# Mutating an antibody Fv against PqqD

The target was PqqD, the peptide chaperone of pyrroloquinoline quinone biosynthesis, from Actinomycetes.

Target sequence: MDESSRPELTPHVRVTFDRVREQHLLLAPEAVSVLNPTGAAVLELCDGRRSVAEIVEELRGRYEHVPPDEVAQFLARLVGKRYLEVRDA

Starting Fv, numbered sequentially along each chain: VH: EVQLLESGPELVRLGASVKVSCKASGYSFTDYFMYWVKQSHGKSLEWIGYIYPYNGSTSYNQKFKGKATLTVDKSSSTAFMHLNSLTSEDSAVYYCARALGLIIDFGAMGYWGQGTSVTVSS VL: DIVMTQAAPSVPVTPGESVSISCRSSKSLEDVFVPNRLYWFLQRPGQSPQLLIYRASERASGVPDRFSGSGSGTAFTLRISKVEAEDVGVYYCMQGLQLPFTFGGGTKLDVK

Folding the sequences together gives this model.
Amino acid sequence: MDESSRPELTPHVRVTFDRVREQHLLLAPEAVSVLNPTGAAVLELCDGRRSVAEIVEELRGRYEHVPPDEVAQFLARLVGKRYLEVRDA
Amino acid sequence: EVQLLESGPELVRLGASVKVSCKASGYSFTDYFMYWVKQSHGKSLEWIGYIYPYNGSTSYNQKFKGKATLTVDKSSSTAFMHLNSLTSEDSAVYYCARALGLIIDFGAMGYWGQGTSVTVSS
Amino acid sequence: DIVMTQAAPSVPVTPGESVSISCRSSKSLEDVFVPNRLYWFLQRPGQSPQLLIYRASERASGVPDRFSGSGSGTAFTLRISKVEAEDVGVYYCMQGLQLPFTFGGGTKLDVK
């Protein structure tokens, strides 16, 4: 995914926290997936206004080395599944 | 080359404590979760929990809450597991492990320590 | 917790033959990011577990192509074609869909 892309969760996809199992979830119409804390933090910043580069930079305060390639691959998989939309800058 | 080197075998008394170490090399220690896994003799593997070395955050299998405590020392790239109030049920081999990836393949434990045998004597 | 079941505690095999090892989960392991959160490990005698398969069907680095994984949802199979002597050990499946991660009971490959 291009660093200038501006990803946004589609209307039927959300991130939530399962208080029983104390884990983050991605909820989609026919799928539920566990997110690790880093994946959840990335998706919480996918508001259509932040670029991938801006998402990575904002996460650096919480993680010593954010892996930009892994973030880009993660977001690209969700775009391919139509759980994210991309707005170009 | 990713390597995880665990501390040597432990023979300990009932009711005592033990601390197992796992020294990491060949990668950026703070960037990946470290997992711990128990294997009792002749039995399957049990996931104990993880620690994220960057900030020390942990998650535990409920079965091991109160039994195991996970910590790290970032300066030595070493993860630790402390087991308290040992009983014969705690006799096992304990592994540290790292997944292939942080976000997508965080469950794919592709790198393992050699295991630390803990024997609790009566 | 998700229960992982390997119904066969051991599977006999003659070197050069093919064998299949089954694993079932109490809940679908389908995932948004990858097809299934299912992993296979081999533990050879006296050794640590070794990751063989992740995402139900992807071979880990250095794993020979005679190992293949298949299945989806709640039913999974590890196939070993042309078994070799070095394939002796216990095979474990594991789910990584939800915490705590859980392993099957293991299937010993019993080479005749």

All structures and binding effects here were computed, and only experiments could confirm them.

## Heavy-chain Y54->D/L102->T

In the starting design, our initial reference, Y54 lay against target R62, Y63 and E64, while L102 packed on target T38 and made backbone hydrogen bonds to N36 and E70. Predicted binding deteriorated sharply, and the mutant could not be placed reliably. Both mutations removed nonpolar surface, and an aspartate near target E64 may have added repulsion.

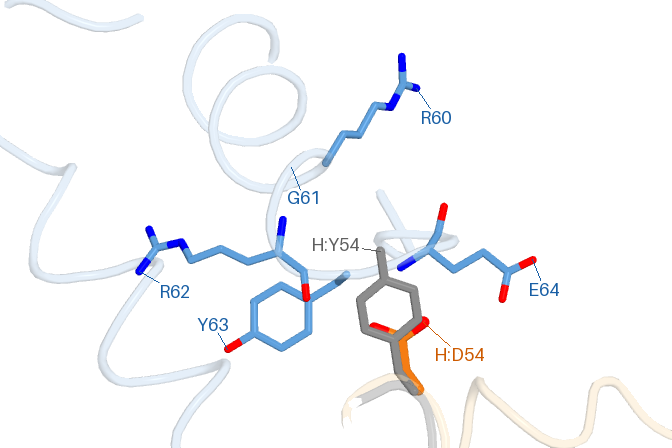
Heavy-chain Y54->D overlaid on the reference pose near target R62, Y63 and E64, with the old side chain gray, the new one orange and target residues blue. Only one of the repeated predictions is pictured each time, with dashes for its possible hydrogen bonds; the description keeps to bonds found in a majority of the models.

## Light-chain F33->W

F33, in CDR-L1, rested on target L35, F74 and L78. Here the mutation kept predicted binding about steady. Tryptophan retained those contacts and added a hydrogen bond to target S33, so the patch apparently accepted a larger ring without rewarding it. The reference stood.

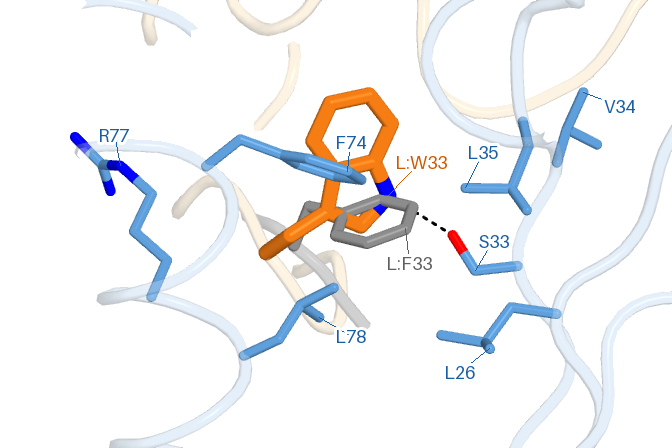
Light-chain F33->W among target S33, L35, F74 and L78.

## Heavy-chain I104->G and light-chain F33->V

Both residues touched target F74; I104, in CDR-H3, also packed on Q73 and hydrogen-bonded to E70 through its backbone. With these mutations in place, the model appeared to underperform the reference. No dependable pose emerged, perhaps because trimming both side chains together left too little against that helix.

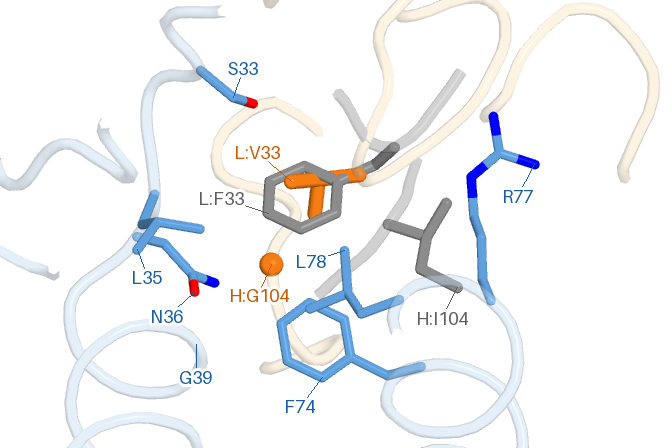
Heavy-chain I104->G and light-chain F33->V near target L35, N36 and F74.

## Light-chain F33->V/R37->L/L99->P

F33 covered the target's hydrophobic patch, R37 had no lasting contact, and the backbone of L99, in CDR-L3, bonded to target Q23. This mutant showed enhanced predicted binding and became the reference.

V33 packed only on target F74, L37 stayed clear, and P99 kept the Q23 bond. Heavy-chain Y52 gained a hydrogen bond to the target E64 backbone, and heavy-chain L102 traded its N36 bond for one to T38, while heavy-chain F33 lost its packing. The Fv seemed to have resettled, though no single mutation could be credited.

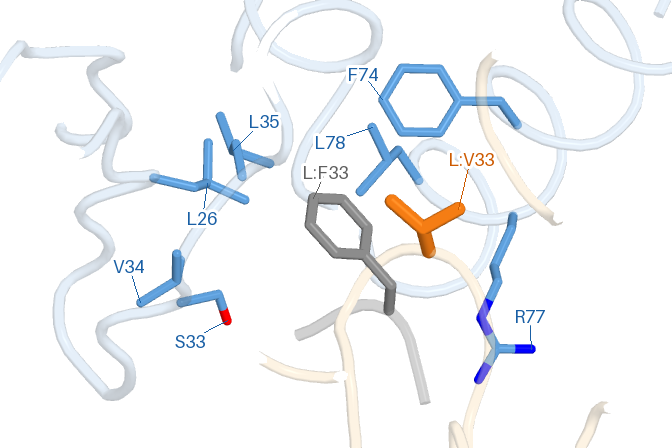
Light-chain F33->V beside target L35, F74 and L78.

## Light-chain V33->M

V33 packed on target F74 alone. Relative to the reference, computed binding remained essentially unchanged, and valine stayed. Methionine reached target L35 and L78 too, and its backbone bonded to R77. As with tryptophan, extra bulk here seemed to buy little.

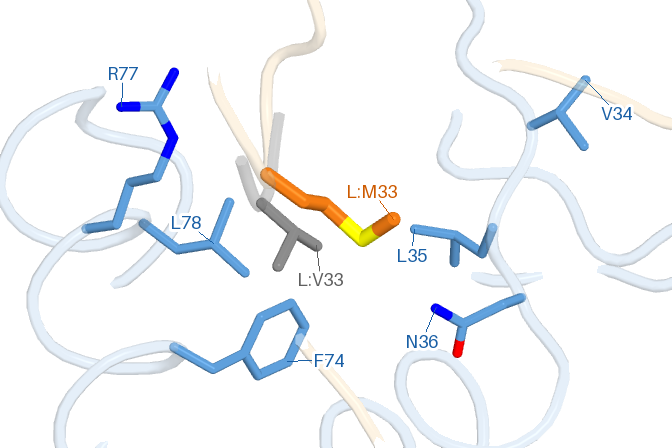
Light-chain V33->M near target L35, F74, R77 and L78.

## Heavy-chain D31->Y/I103->W and light-chain P35->A

D31 touched target H65 and sat near the like-charged E64. I103 packed on target T38, E70, V71 and F74, and P35 grazed R77. Here the mutations lowered predicted binding.

Y31 packed on target E64 and H65, and A35 still grazed R77. W103 reached toward target L59, Y63 and V66 but left F74, while neighboring heavy-chain L102 lost its hold on T38 and Y63. The indole may have crowded it out.

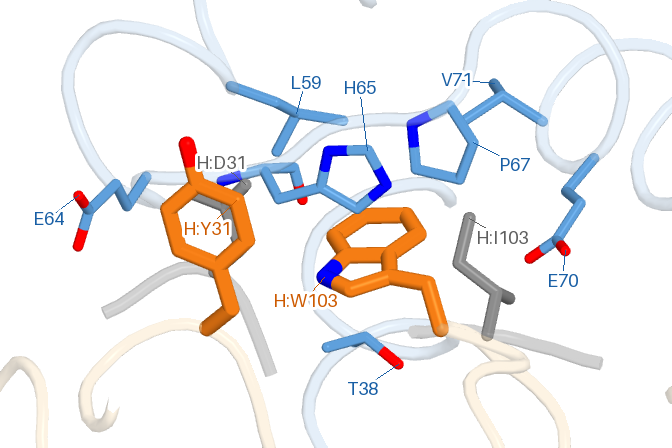
Heavy-chain D31->Y/I103->W around target T38, L59, E64, H65 and V71.

## Heavy-chain F106->I and light-chain V32->I

F106 lay on target N36 and P37, and V32 on target S33 and Y83. With both isoleucines in place, the mutant was predicted to fall short of the reference. I106 kept only N36, I32 merely brushed S33 and K81, and heavy-chain Y52 lost its bond to target E64. Both sites seemed sensitive to shape as well as hydrophobicity.

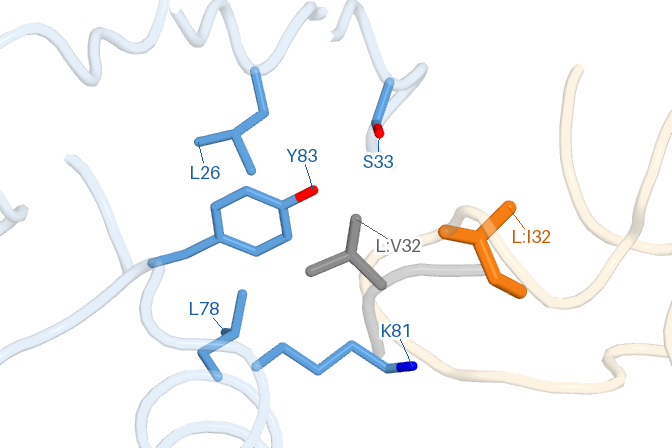
Light-chain V32->I near target S33, K81 and Y83.

## Heavy-chain Y52->N/F106->R

Y52, in CDR-H2, packed on target Y63 and bonded to the E64 backbone; F106 covered target N36 and P37. The mutant's predicted binding was diminished. N52 made no stable contact, R106 moved to target V34 and bonded to its backbone, and heavy-chain L102 lost packing on target T38 and Y63. The new polar contact probably could not repay the loss of aromatic packing.

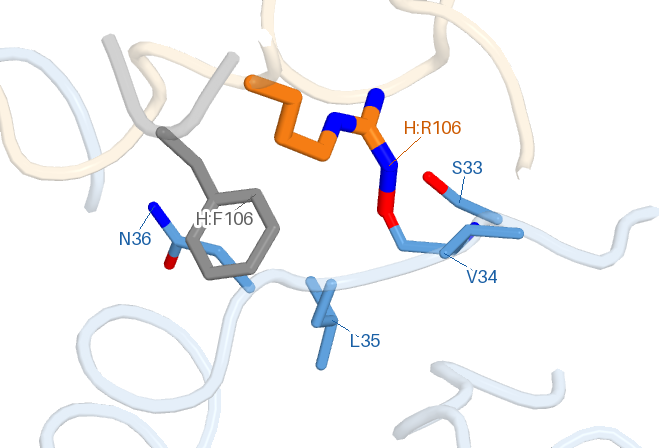
Heavy-chain F106->R near target V34 and N36, with the old binder overlaid on the new pose.

## Heavy-chain Y32->F/I104->M/F106->L

Y32 had no regular target partner. I104 packed on target E70, Q73 and F74 and bonded to E70, while F106 lay on N36 and P37. Against the reference, modelled binding deteriorated. F32 remained out of contact, M104 lost E70, and L106 lost P37. Either loss could have contributed, and leucine, like isoleucine, covered less than the ring had.

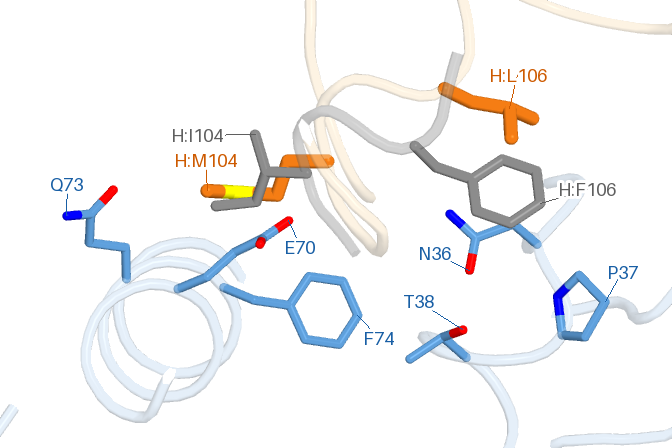
Heavy-chain I104->M/F106->L near target N36, P37, E70 and F74.

## Heavy-chain L102->T and light-chain D31->E

L102 packed on target T38, Y63 and P67, with backbone bonds to T38 and E70. D31 only skimmed target S33, V34 and K81. Here predicted binding fell steeply, leaving no trustworthy pose. Both mutants carrying T102 had now fared this way, suggesting that a short polar residue could not replace leucine, although it was never tested alone.

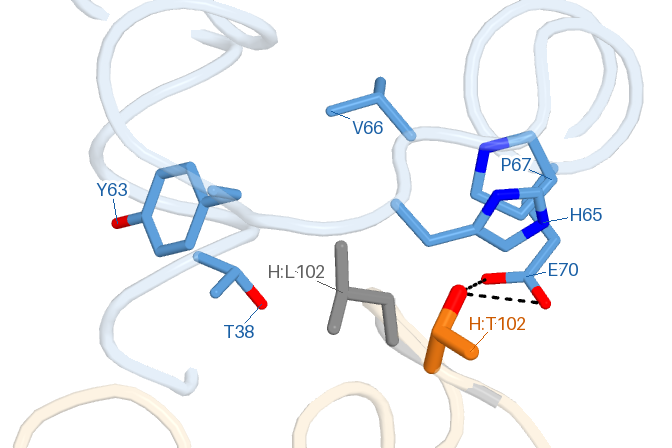
Heavy-chain L102->T among target T38, Y63, P67 and E70.

## Heavy-chain Y52->F/I104->G

Y52 held target Y63 and the E64 backbone, and I104 lay along target E70, Q73 and F74. With this pair in place, the model appeared far weaker than the reference. Its pose was too uncertain to interpret, though losing the hydroxyl and the isoleucine side chain together may have loosened both loops in this background.

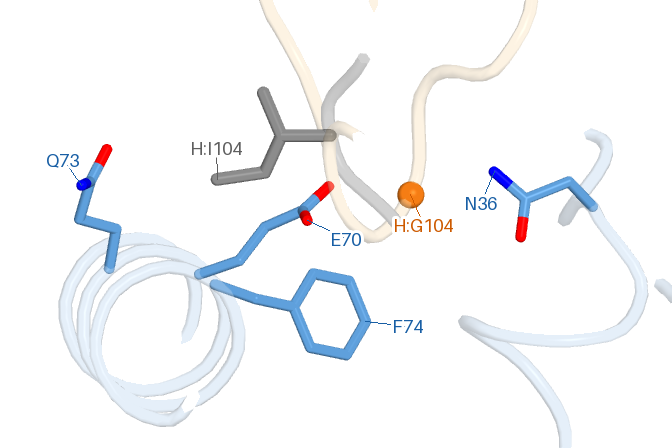
Heavy-chain I104->G overlaid on the reference pose near target N36, E70, Q73 and F74.

## Heavy-chain F33->I/Y52->F

F33, in CDR-H1, made only glancing contact with target T38, while Y52 still held Y63 and E64. Predicted binding was enhanced in this mutant, which became the reference.

I33 packed on target P37, and F52 spanned P37, T38 and Y63. Heavy-chain S28 gained a hydrogen bond to target E64, and heavy-chain D31 escaped its unfavorable approach to that carboxylate. The tyrosine hydroxyl was therefore dispensable here, perhaps because the smaller I33 let the ring settle against P37.

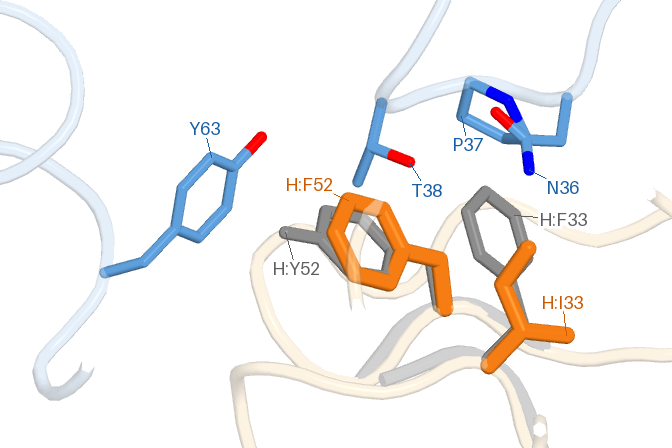
Heavy-chain F33->I/Y52->F at target P37, T38 and Y63, with the old binder overlaid on the new pose.

## Heavy-chain D31->V/I103->T

D31 now hydrogen-bonded to the backbone of target E64 and H65, and I103 packed on target V42, E70, V71 and F74. Relative to the reference, predicted binding deteriorated badly. V31 lost those bonds, making a backbone bond to target T38 instead. T103 kept F74 but gave up V42, V71 and E70. Threonine was probably too small and polar for this site, though the valine may have shared the blame.

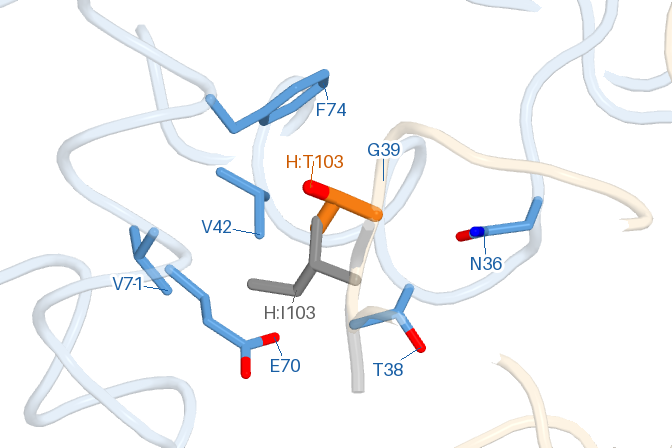
Heavy-chain I103->T among target T38, V42, V71 and F74.

## Heavy-chain Y50->V/S59->K

In CDR-H2, Y50 packed on target P37 and S59 lightly touched target R21 and E22. Here the mutations greatly reduced computed binding. K59 bonded to the backbone of R21 and E22, but V50 lost contact. Heavy-chain I33 also left P37 and F52 left T38, suggesting that Y50 had supported the cluster around the proline.

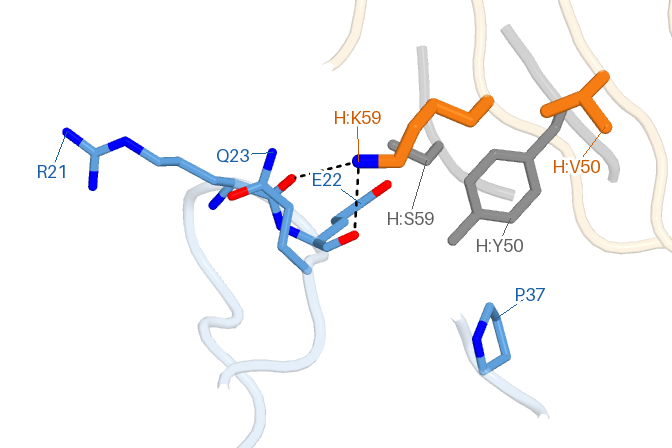
Heavy-chain Y50->V/S59->K near target R21, E22 and P37.

## Heavy-chain S59->K/F106->Y and light-chain R55->N

S59 grazed target R21 and E22, F106 lay along target V34, L35 and N36, and R55 sat near the like-charged target R77. With these mutations in place, the design was expected to trail the reference.

K59 repeated its backbone bonds, Y106 kept the ring's contacts, and N55 removed the charge conflict. Light-chain P99 lost packing on target Q23, but otherwise the contacts offered little explanation.

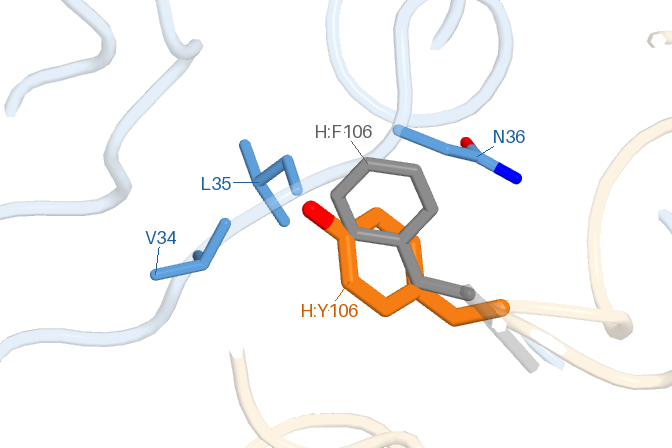
Heavy-chain F106->Y along target V34, L35 and N36.

## Heavy-chain G101->S/I104->G

G101 just reached target E70, while I104 packed on E70 and bonded to it through the backbone. The mutant had enhanced predicted binding and became the reference.

S101 remained peripheral, and the G104 backbone took over the bond to target N36 from heavy-chain I103. Glycine may have allowed a better loop conformation. Since it had appeared in two poorer mutants, its value probably depended on context, whether S101 or the earlier mutations.

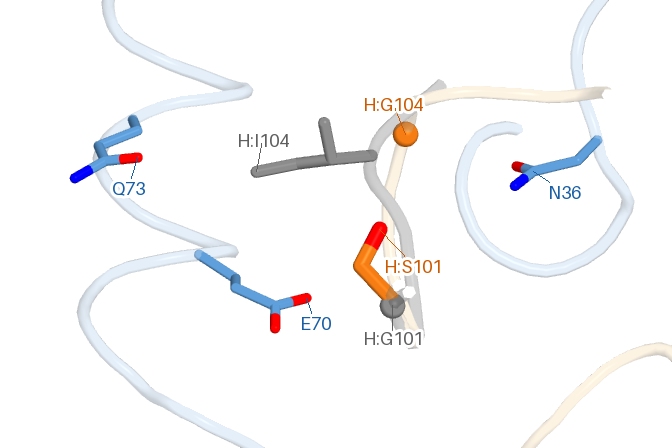
Heavy-chain G101->S/I104->G near target N36, E70 and Q73.

## Light-chain L37->Y

L37, in CDR-L1, made no persistent target contact. Compared with the reference, predicted binding improved, and the tyrosine was carried forward.

Y37 itself only brushed target V34. However, light-chain D31 and V32 gained backbone bonds to target R77, V32 took over packing on L78 from V33, and light-chain R55 no longer crowded R77. The benefit was probably indirect, with the ring repositioning CDR-L1.

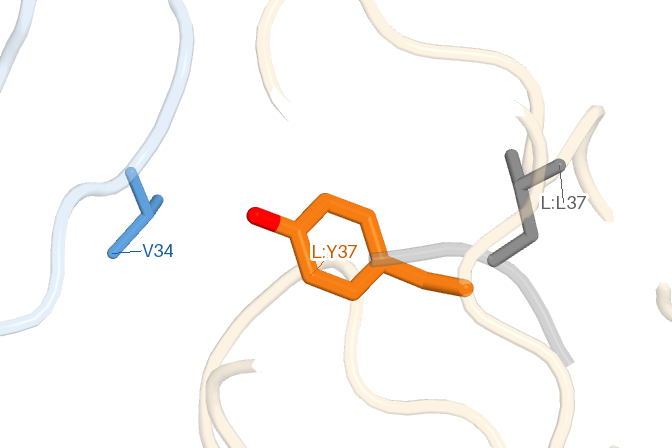
Light-chain L37->Y beside target V34.

## Heavy-chain S101->I and light-chain P99->L

S101 grazed target E70, and P99 packed on target Q23 and V34. Here predicted binding dropped far below the reference. I101 packed on E70, but L99 scarcely reached Q23. Heavy-chain L102 lost packing on target T38, and light-chain D31 and V32 lost their R77 bonds. Either mutation may have pushed the loops out of register.

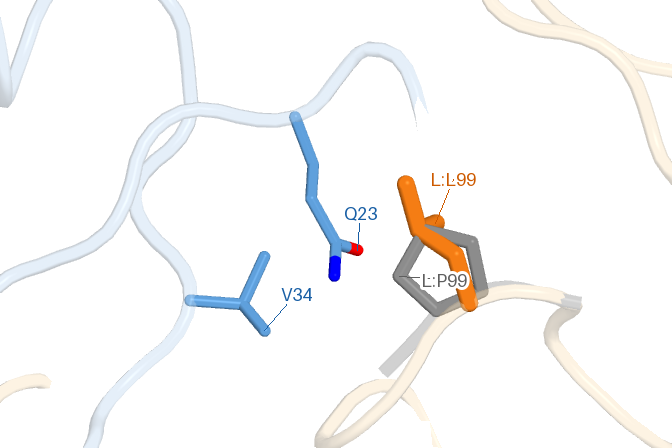
Light-chain P99->L near target Q23 and V34.

## The resulting design

The best design carried heavy-chain F33->I/Y52->F/G101->S/I104->G and light-chain F33->V/R37->Y/L99->P. It had a confidently modelled interface and was predicted to bind far better than the start.

Final sequence: VH: EVQLLESGPELVRLGASVKVSCKASGYSFTDYIMYWVKQSHGKSLEWIGYIFPYNGSTSYNQKFKGKATLTVDKSSSTAFMHLNSLTSEDSAVYYCARALSLIGDFGAMGYWGQGTSVTVSS VL: DIVMTQAAPSVPVTPGESVSISCRSSKSLEDVVVPNYLYWFLQRPGQSPQLLIYRASERASGVPDRFSGSGSGTAFTLRISKVEAEDVGVYYCMQGLQPPFTFGGGTKLDVK

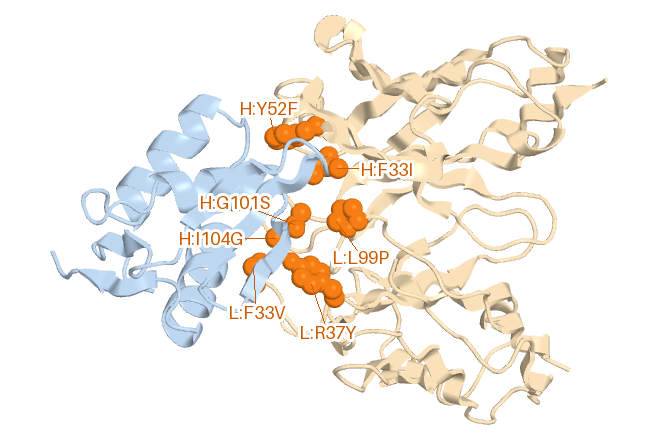
The final complex, with the target pale blue, the binder pale orange and side chains differing from the start as orange spheres.

## What the predictions favored against PqqD

The predictions favored aliphatic residues at the center of CDR-H3: heavy-chain L102 against target T38, Y63 and V66, and I103 against V42, V71 and F74. Heavy-chain G104 supplied a backbone bond to target N36 in the right context, while F106 covered V34 to N36. Target P37 suited a hydrophobic cluster of heavy-chain I33, Y50 and F52, with Y54 alongside on R62 and Y63. Polar heavy-chain S28 and D31 engaged target E64 and H65, and framework K65 paired with target E22.

Light-chain V32 and V33 sufficed for the target's L35, F74 and L78 patch, where larger residues at 33 brought no clear gain. The models preferred light-chain Y37, with the CDR-L1 backbone bonded to target R77, and P99 against Q23 and V34.

The predictions argued against threonine at heavy-chain 102 or 103, tryptophan at 103, lysine at 59, replacing F106, and losing the rings at 50, 52 or 54. Those cautions all came from combined mutations, so they remained tentative for any single position.